The target is a cohesin domain-containing protein from Geobacter pickeringii.

Target sequence: MLGWAALALGACGGGGGNGTPAAPAQAPPTSQAPSGPAVELAALSGSAYVLAGHALKNVGGMQVDIAYDPAKLANPRVTQGAMVTGGAFVVNTNLAGEVRIALVTSPPLAGDGTLATLSFDQAAGTTGGIMSVAVSVYDQNGAVLPISIIPPTP

Starting design, a 78-residue minibinder: SLELKEMYEERRKRHKKESLQEMTRQFEEEIAKYRRENAGAVEAAEAYVELSRKRFYANLEKVVDEFVKPTPAEKAVD

Computed backbone of the complex, before any changes:
């Protein structure tokens, strides 16, 4: 199932996540899944990431801010994810150290899927560089929805 | 300075206008595609288009407002 869980709530932020997953049992639990709707920025390899939706319900609008260290990552490139249909999707990659994504959908987003993909050029001798992810989510009628945010982990 | 603050505000207003226009353009393209793909069921297609417009415009401005909000650098220019 999912290799991460809502437990990543304690693992917010790049460096902070290292010490947070408190799995007290010696035998790992079986599968982990987020307990509610979430947006994750997942590292794929090197400097490529997926912005994924998990267990989304009735999502009609979303704005995502991704802060990154411009000494480590450069030239952000964003591609609209397959989950996002029937509306509009815009990106601002012209702010050093910040990527902004906005989307509005007519069919509400539901379930799991890719919202966007994001890639960078990685500075030689560095790894990582995502500093934070912030998300605002609205339902199909414009009301604010609560959402869990899962930052990238190693 | 006050002049720099006014420059950022003018850029933000222009960016908002352009973002609203671009997102609306994308939405109208999706509506046109939907109508073409559903031409065999005109009444149902138009009901969905009406619902889709209501949903789209319920979120457009607030999402764009977040998208064009001041950066930390712009906020630092008080």
């Amino acid at each position: 199932m999912l290799g991460w869980a809502a437990l990543a709530l304690g693992a917010c932020g790049g460096g902070g996540g290292n010490g947070t997953p408190a799995a007290p049992a010696q035998a790992p639990p079986t599968s982990q899944a987020p307990s509610g709707p979430a947006v994750e920025l997942a590292a794929l390899s090197g400097s490529a990431y997926v912005l994924a939706g998990h267990a989304l319900k009735n999502v009609g609008g979303m704005q995502v801010d991704i802060a990154y260290d411009p000494a480590k990552l450069a030239n952000p490139r964003v591609t609209q994810g397959a989950m996002v249909t029937g509306g509009a999707f815009v990106v601002n990659t012209n702010l050093a150290g910040e990527v902004r994504i906005a989307l509005v959908t007519s069919p509400p987003l539901a379930g799991d899927g890719t919202l966007a993909t994001l890639s960078f050029d990685q500075a030689a001798g560095t790894t990582g560089g995502i500093m934070s992810v912030a998300v605002s989510v609205y339902d199909q009628n414009g009301a604010v929805l609560p959402i869990s945010i899962i930052p990238p982990t190693p | 300075s006050l002049e720099l603050k006014e420059m950022y505000e003018e850029r933000r207003k222009r960016h908002k206008k352009e973002s609203l226009q671009e997102m609306t353009r994308q939405f109208e393209e999706e509506i046109a595609k939907y109508r073409r793909e559903n031409a065999g069921a005109v009444e149902a297609a138009e009901a969905y288009v009406e619902l889709s417009r209501k949903r789209f415009y319920a979120n457009l401005e607030k999402v764009v407002d977040e998208f064009v909000k001041p950066t930390p650098a712009e906020k630092a220019v008080d």

The structures and binding effects described here may be plausible, but all are computed rather than measured.

We begin with two substitutions in the binder, F to L at position 27 in the first helix and E to M at position 66 in the second. Predicted affinity decreases sharply. F27 only grazes the target's G86, G87 and S106, while E66 rests against its Q63. With both replaced, the model cannot place the binder with confidence. Methionine may be a poor partner for the polar amide of glutamine, but this pair cannot tell us which substitution matters.

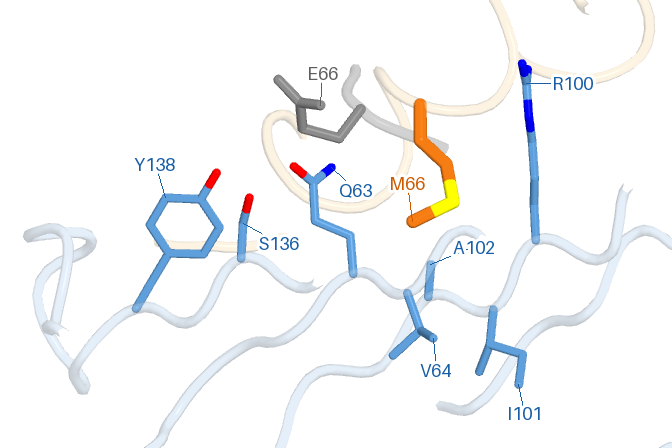
E to M at position 66, with the old side chain in gray, the new one in orange, and target residues including Q63, R100 and Y138 in blue. The close-ups each come from a single predicted structure, whose polar contacts are dashed; only those that persist from model to model count as bonds in the text.

Back on the starting design, the second trial makes E to D at position 66 alone. This is predicted to be highly damaging. Aspartate keeps the negative charge and is just one carbon shorter, yet no reliable complex forms. So charge alone is not enough, and glutamate may need its full reach to meet the target's Q63.

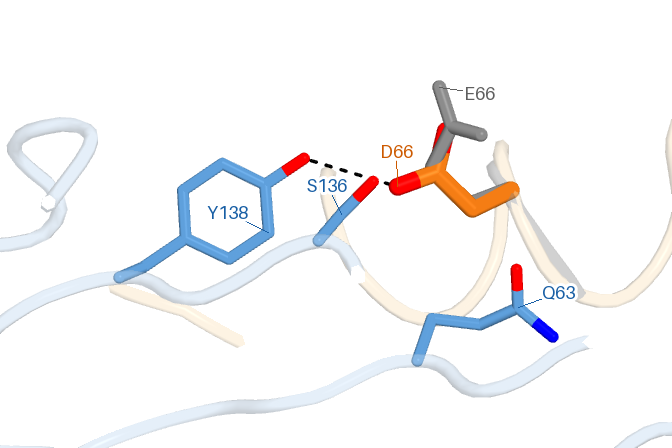
E to D at position 66, beside the target's Q63, S136 and Y138.

Now move about one turn back along that helix, for V to N at position 63. By the model, this design is far less likely to bind. The valine nestles among the target's G61, A102, V104 and Y138, a largely nonpolar patch on its strands. Asparagine leaves the binder's placement uncertain, probably because burying an amide there costs hydrogen bonds to water that the patch cannot replace.

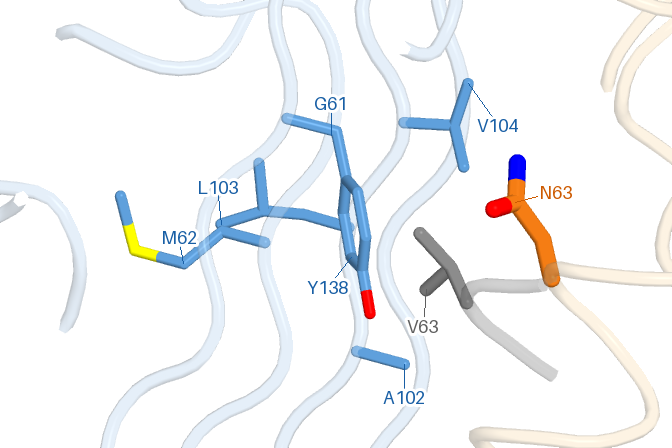
V to N at position 63, laid onto the earlier pose among the target's G61, A102, V104 and Y138.

The fourth trial stays in the second helix, combining N to H at position 59 with F to S at position 67. Predicted affinity is much lower. N59 lies against the target's G61 and V104 and hydrogen-bonds to the backbone of its D139. F67 spreads across the target's V90, V91, N92, R100, I101 and A102, with a backbone hydrogen bond to R100. The variant has no convincing bound structure. Serine can hardly cover what a phenyl ring covers, though the bulkier histidine may contribute too.

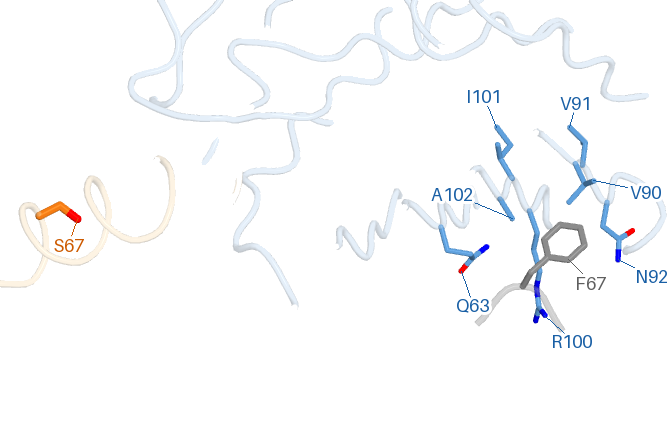
F to S at position 67, laid onto the earlier pose with the target's V90, N92, R100 and A102.

What about N to Q at position 59 on its own? It is predicted to be strongly deleterious. The amide is still there, one carbon farther out, but the model no longer settles on a complex. That suggests tight spacing, in which asparagine reaches the backbone of the target's D139 and a longer side chain fits poorly.

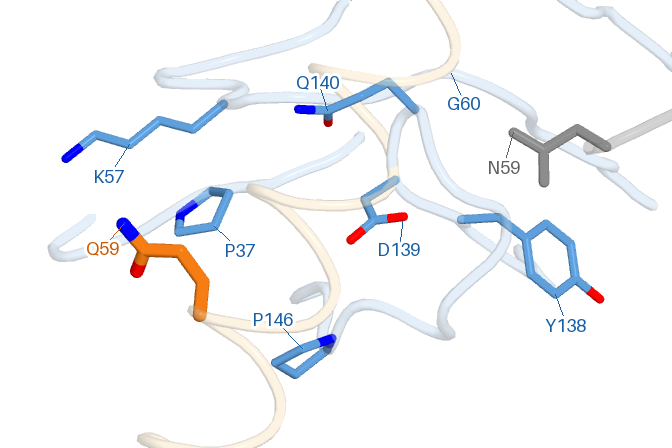
N to Q at position 59, laid onto the earlier pose near the target's G60, Y138, D139 and Q140.

Next we have V to W at position 63 together with F to L at position 67. Predicted affinity decreases steeply. Both positions stay hydrophobic, yet the binder finds no dependable seat. Tryptophan may be too large for valine's place by the target's G61 and V104, and leucine may underfill the surface between its V90 and R100. We cannot separate those effects here.

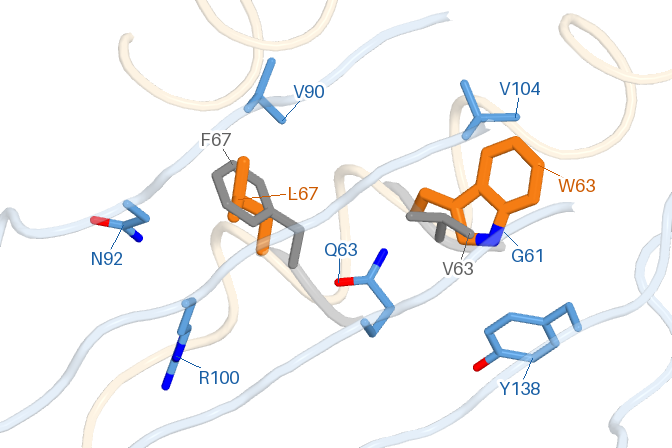
V to W at position 63 and F to L at position 67, with the target's G61, V90, R100, V104 and Y138.

The seventh trial turns to the first helix, with K to E at position 13. Predicted affinity increases, and this becomes the best design so far. Neither lysine nor glutamate keeps a steady contact with the target, so the contacts do not explain the gain. One possibility is that glutamate eases repulsion within a stretch of the binder crowded with arginines and lysines. We carry E13 forward.

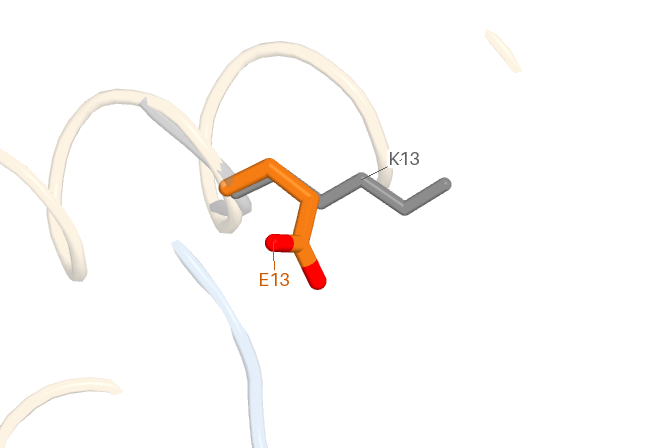
K to E at position 13, with the old binder laid onto the new pose and no target residue close enough to draw.

Next door comes R to E at position 12. Against the best design so far, predicted affinity is far lower. R12 has no lasting contact with the target, yet with glutamate there the bound arrangement becomes uncertain. The contacts offer no reason, but we do learn that a charge reversal favored at one position need not be favored at its neighbor.

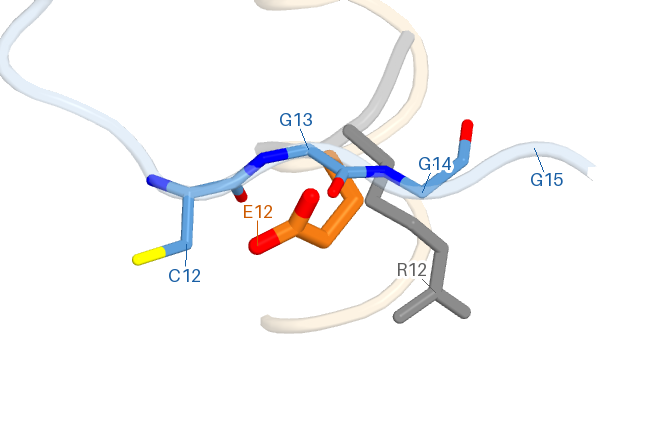
R to E at position 12, laid onto the earlier pose near the target's C12, G13, G14 and G15.

The ninth trial pairs N to P at position 59 with F to L at position 67. The pair is predicted to be damaging, and this time we have a complex to inspect. Proline sits against the target's G60 and G61, giving up the contact with V104 and the hydrogen bond to D139. Leucine keeps the backbone bond to the target's R100 and still touches R100 and A102, but loses V90, V91, N92 and I101.

Elsewhere, the binder's S52 now bonds to the target's S106 through backbone instead, and the binder's F56 and V63 pick up the target's G87 and M62, respectively. Those adjustments apparently do not repay the losses, and proline may also strain the helix.

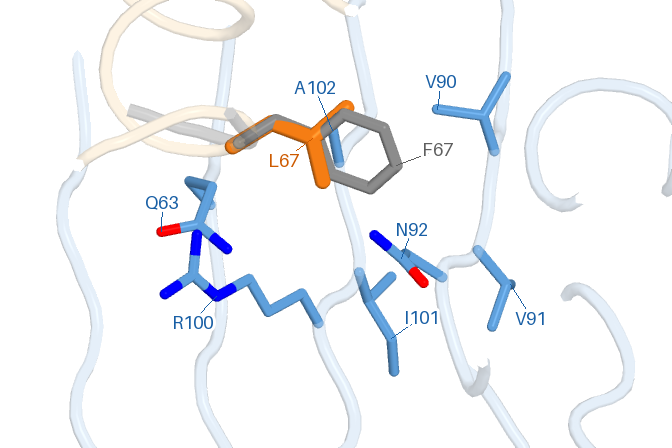
F to L at position 67, with the target's V90, V91, N92, R100, I101 and A102.

Over in the third helix, we have E to K at position 74. The model makes this design much less likely to bind. E74 holds no regular contact with the target, and the lysine variant cannot be placed reliably. An effect on the binder's charge balance or fold is conceivable, but the contacts leave the question open.

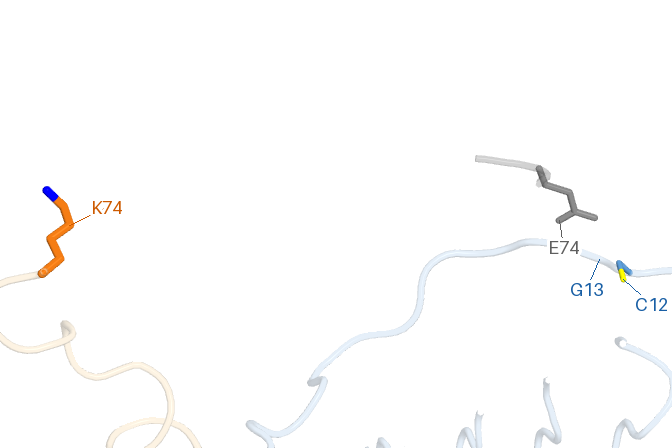
E to K at position 74, laid onto the earlier pose near the target's C12 and G13.

In the same helix, the eleventh trial makes A to E at position 73. This is predicted to be advantageous, so E73 joins E13 in the best design so far. Neither the old residue nor the new one engages the target steadily. Any benefit is presumably indirect, perhaps because a negative charge tends to stabilize the beginning of a helix.

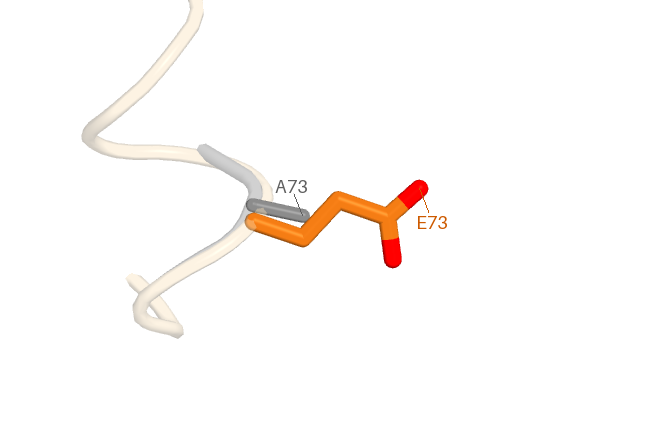
A to E at position 73, with no target residue near enough to be shown.

On that background come E to A at position 30, in the first helix, and L to I at position 60, in the second. Predicted affinity decreases greatly. E30 leans on G86 in a target loop, and the shorter alanine loses that contact. Position 60 only brushes the target's V104, before and after. Meanwhile the binder's M23 gains contact with the target's A102, and the binder's F56 loses the target's A88. The lost packing could matter, as could isoleucine's weaker preference for helices, but neither substitution is tested alone.

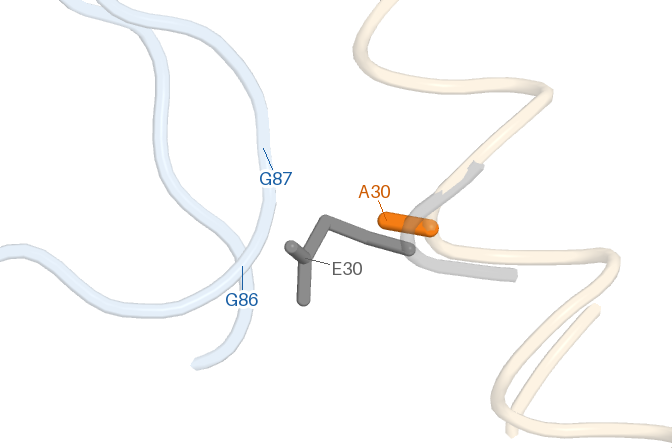
E to A at position 30, beside the target's G86 and G87.

The thirteenth trial combines F to A at position 56 with F to L at position 67, both in the second helix. Together they are predicted to be severely deleterious. F56 covers the target's nonpolar A88 and V104, and F67 covers the patch around its V90 and A102. Without the two rings, no trustworthy complex emerges, plausibly because too little nonpolar surface is buried. Notice, though, that we have seen L67 only alongside other substitutions.

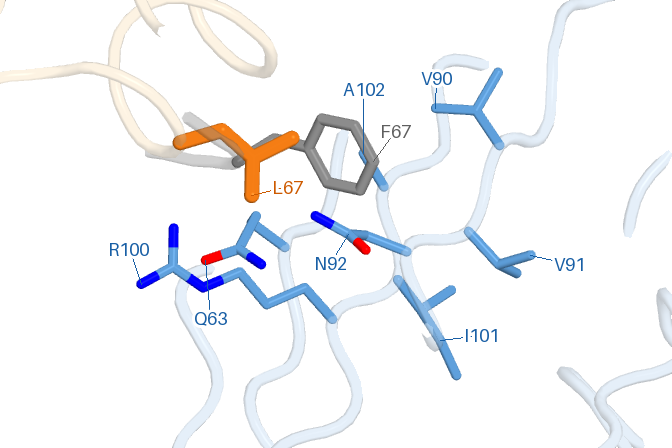
F to L at position 67, laid onto the earlier pose by the target's V90, N92, R100 and A102.

Now take Q to V at position 26, in the first helix, with N to Q at position 59. Binding becomes far less likely, by the model. Q26 touches the target's A88 and hydrogen-bonds to the backbone of its F89, a bond that valine's side chain cannot make. The binder's placement is again unresolved. Since Q59 alone had that effect earlier, we cannot say how much the valine adds.

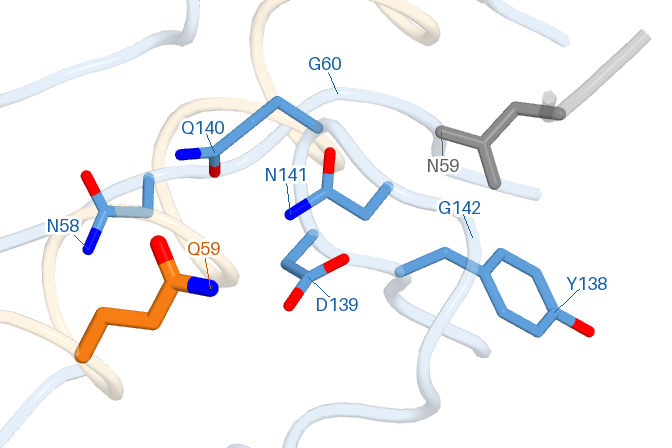
N to Q at position 59, laid onto the earlier pose with the target's G60, Y138, D139 and N141.

The fifteenth trial is S to T at position 19, also in the first helix. It is predicted to be neutral. Serine has no persistent contact, and threonine, with its extra methyl group, just reaches the target's V90. So light a touch seems to add little, and the best design so far keeps S19.

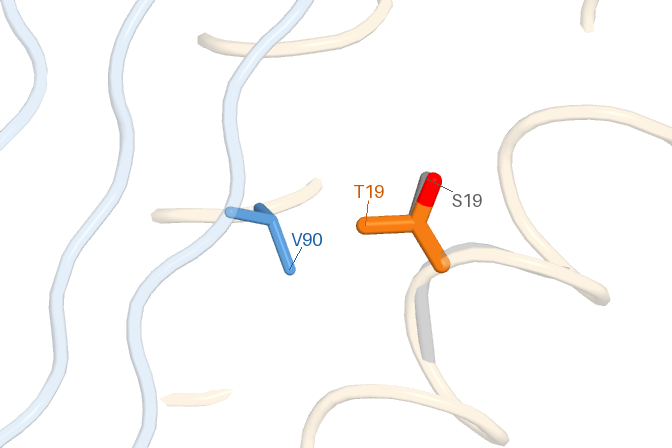
S to T at position 19, near the target's V90.

Then we have R to A at position 55, in the second helix, and P to V at position 70, in the loop that follows. Predicted affinity is much lower. The long arginine lies along the target's S106, P108 and Q140, while the proline lightly touches its R100. The variant yields no well-defined complex. Alanine lacks the reach to span those target loops, and valine may loosen a binder loop that proline holds in shape, so either could be responsible.

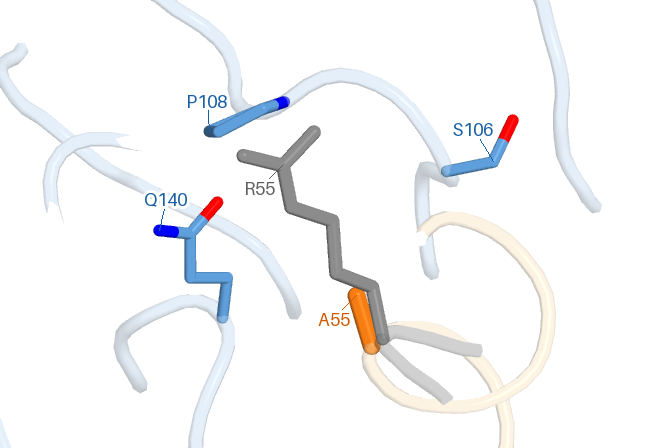
R to A at position 55, with the target's S106, P108 and Q140.

The seventeenth trial makes two substitutions in the first helix, E to A at position 9 and H to L at position 15. The pair is predicted to be beneficial, and both enter the best design so far. Position 9 has no steady target partner in either form, and position 15 skims the target's N92 in both, so the contacts do not account for the gain. Alanine and leucine both favor helices, which may help, but we cannot credit either one alone.

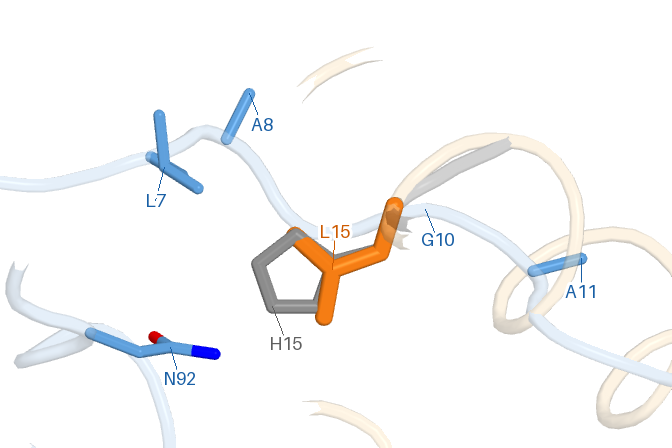
H to L at position 15, with the old binder laid onto the new pose near the target's L7, A8 and N92.

Farther along that helix is E to N at position 22. The substitution is predicted to be tolerated, with essentially no change. Asparagine sits more fully against the target's V90, which glutamate only grazes, and the binder's F56 picks up the target's G87. A polar amide may simply gain little from lying against valine. We keep E22.

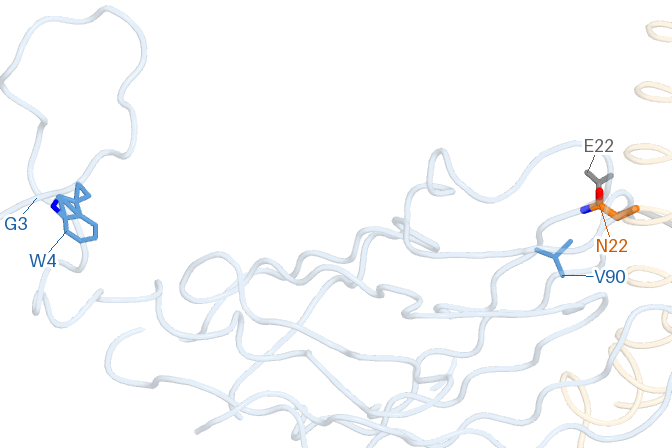
E to N at position 22, with the target's G3, W4 and V90.

The nineteenth trial combines R to E at position 11, in the first helix, with P to A at position 70. Predicted affinity decreases sharply. Position 11 makes no sustained target contact either way. In the best design so far, P70 has a backbone hydrogen bond to the target's R100, and with alanine only a glancing contact remains. Proline may help position this loop, which would also fit the valine trial, but both trials include another substitution.

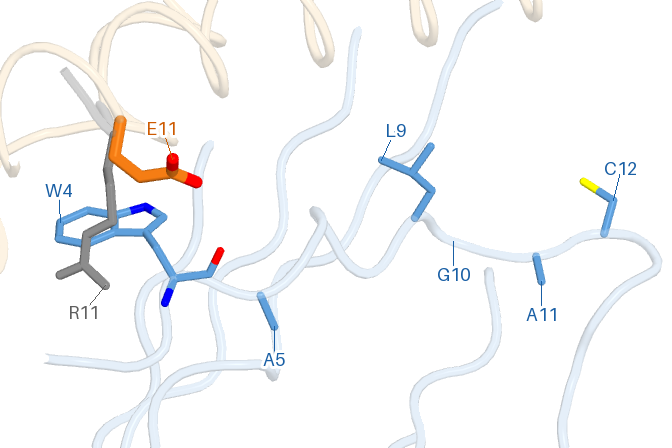
R to E at position 11, near the target's W4, A5, L9 and C12.

The best design overall is therefore the one from the seventeenth trial. It carries E to A at position 9, K to E at position 13, H to L at position 15 and A to E at position 73, and its predicted affinity is far higher than that of the starting design.

Its sequence is: SLELKEMYAERRERLKKESLQEMTRQFEEEIAKYRRENAGAVEAAEAYVELSRKRFYANLEKVVDEFVKPTPEEKAVD

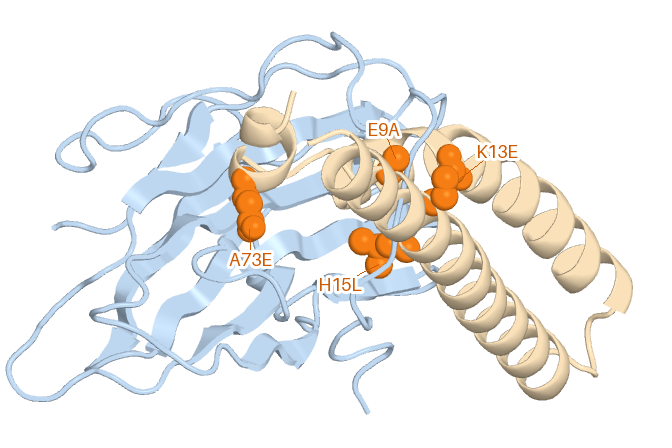
The whole final complex, with the target in pale blue, the binder in pale orange, and side chains that differ from the start as orange spheres.

Its interface is modelled with confidence. The starting contacts remain, joined by a hydrogen bond from the binder's Y48 to the target's S106 and the backbone bond from the binder's P70 to the target's R100. None of the four substituted residues makes a substantial target contact itself.

So what does this target want from a binder? The predictions favor a nonpolar core laid across its strands: the binder's M23 and F56 over the target's A88 and V104, a compact valine at 63, and a broad aromatic ring at 67. Around that core, they favor polar side chains of particular lengths, most clearly asparagine at 59 for the backbone of the target's D139 and glutamate at 66 for its Q63. The binder's Q26, E30, R55 and P70 also look worth keeping, although, as with both rings, the evidence comes from paired substitutions. Its M23, Y48, S52, K62 and K69, the last forming a salt bridge with the target's D65, are supported by modelled contacts alone.

The predictions argue against a polar residue at 63, a longer side chain at 59, a shorter one at 66, and probably any trimming of the rings at 56 and 67. They favor preserving that binding face and exploring outside it one position at a time, since glutamate is predicted to help at 13 and 73 but to do considerable damage at 12.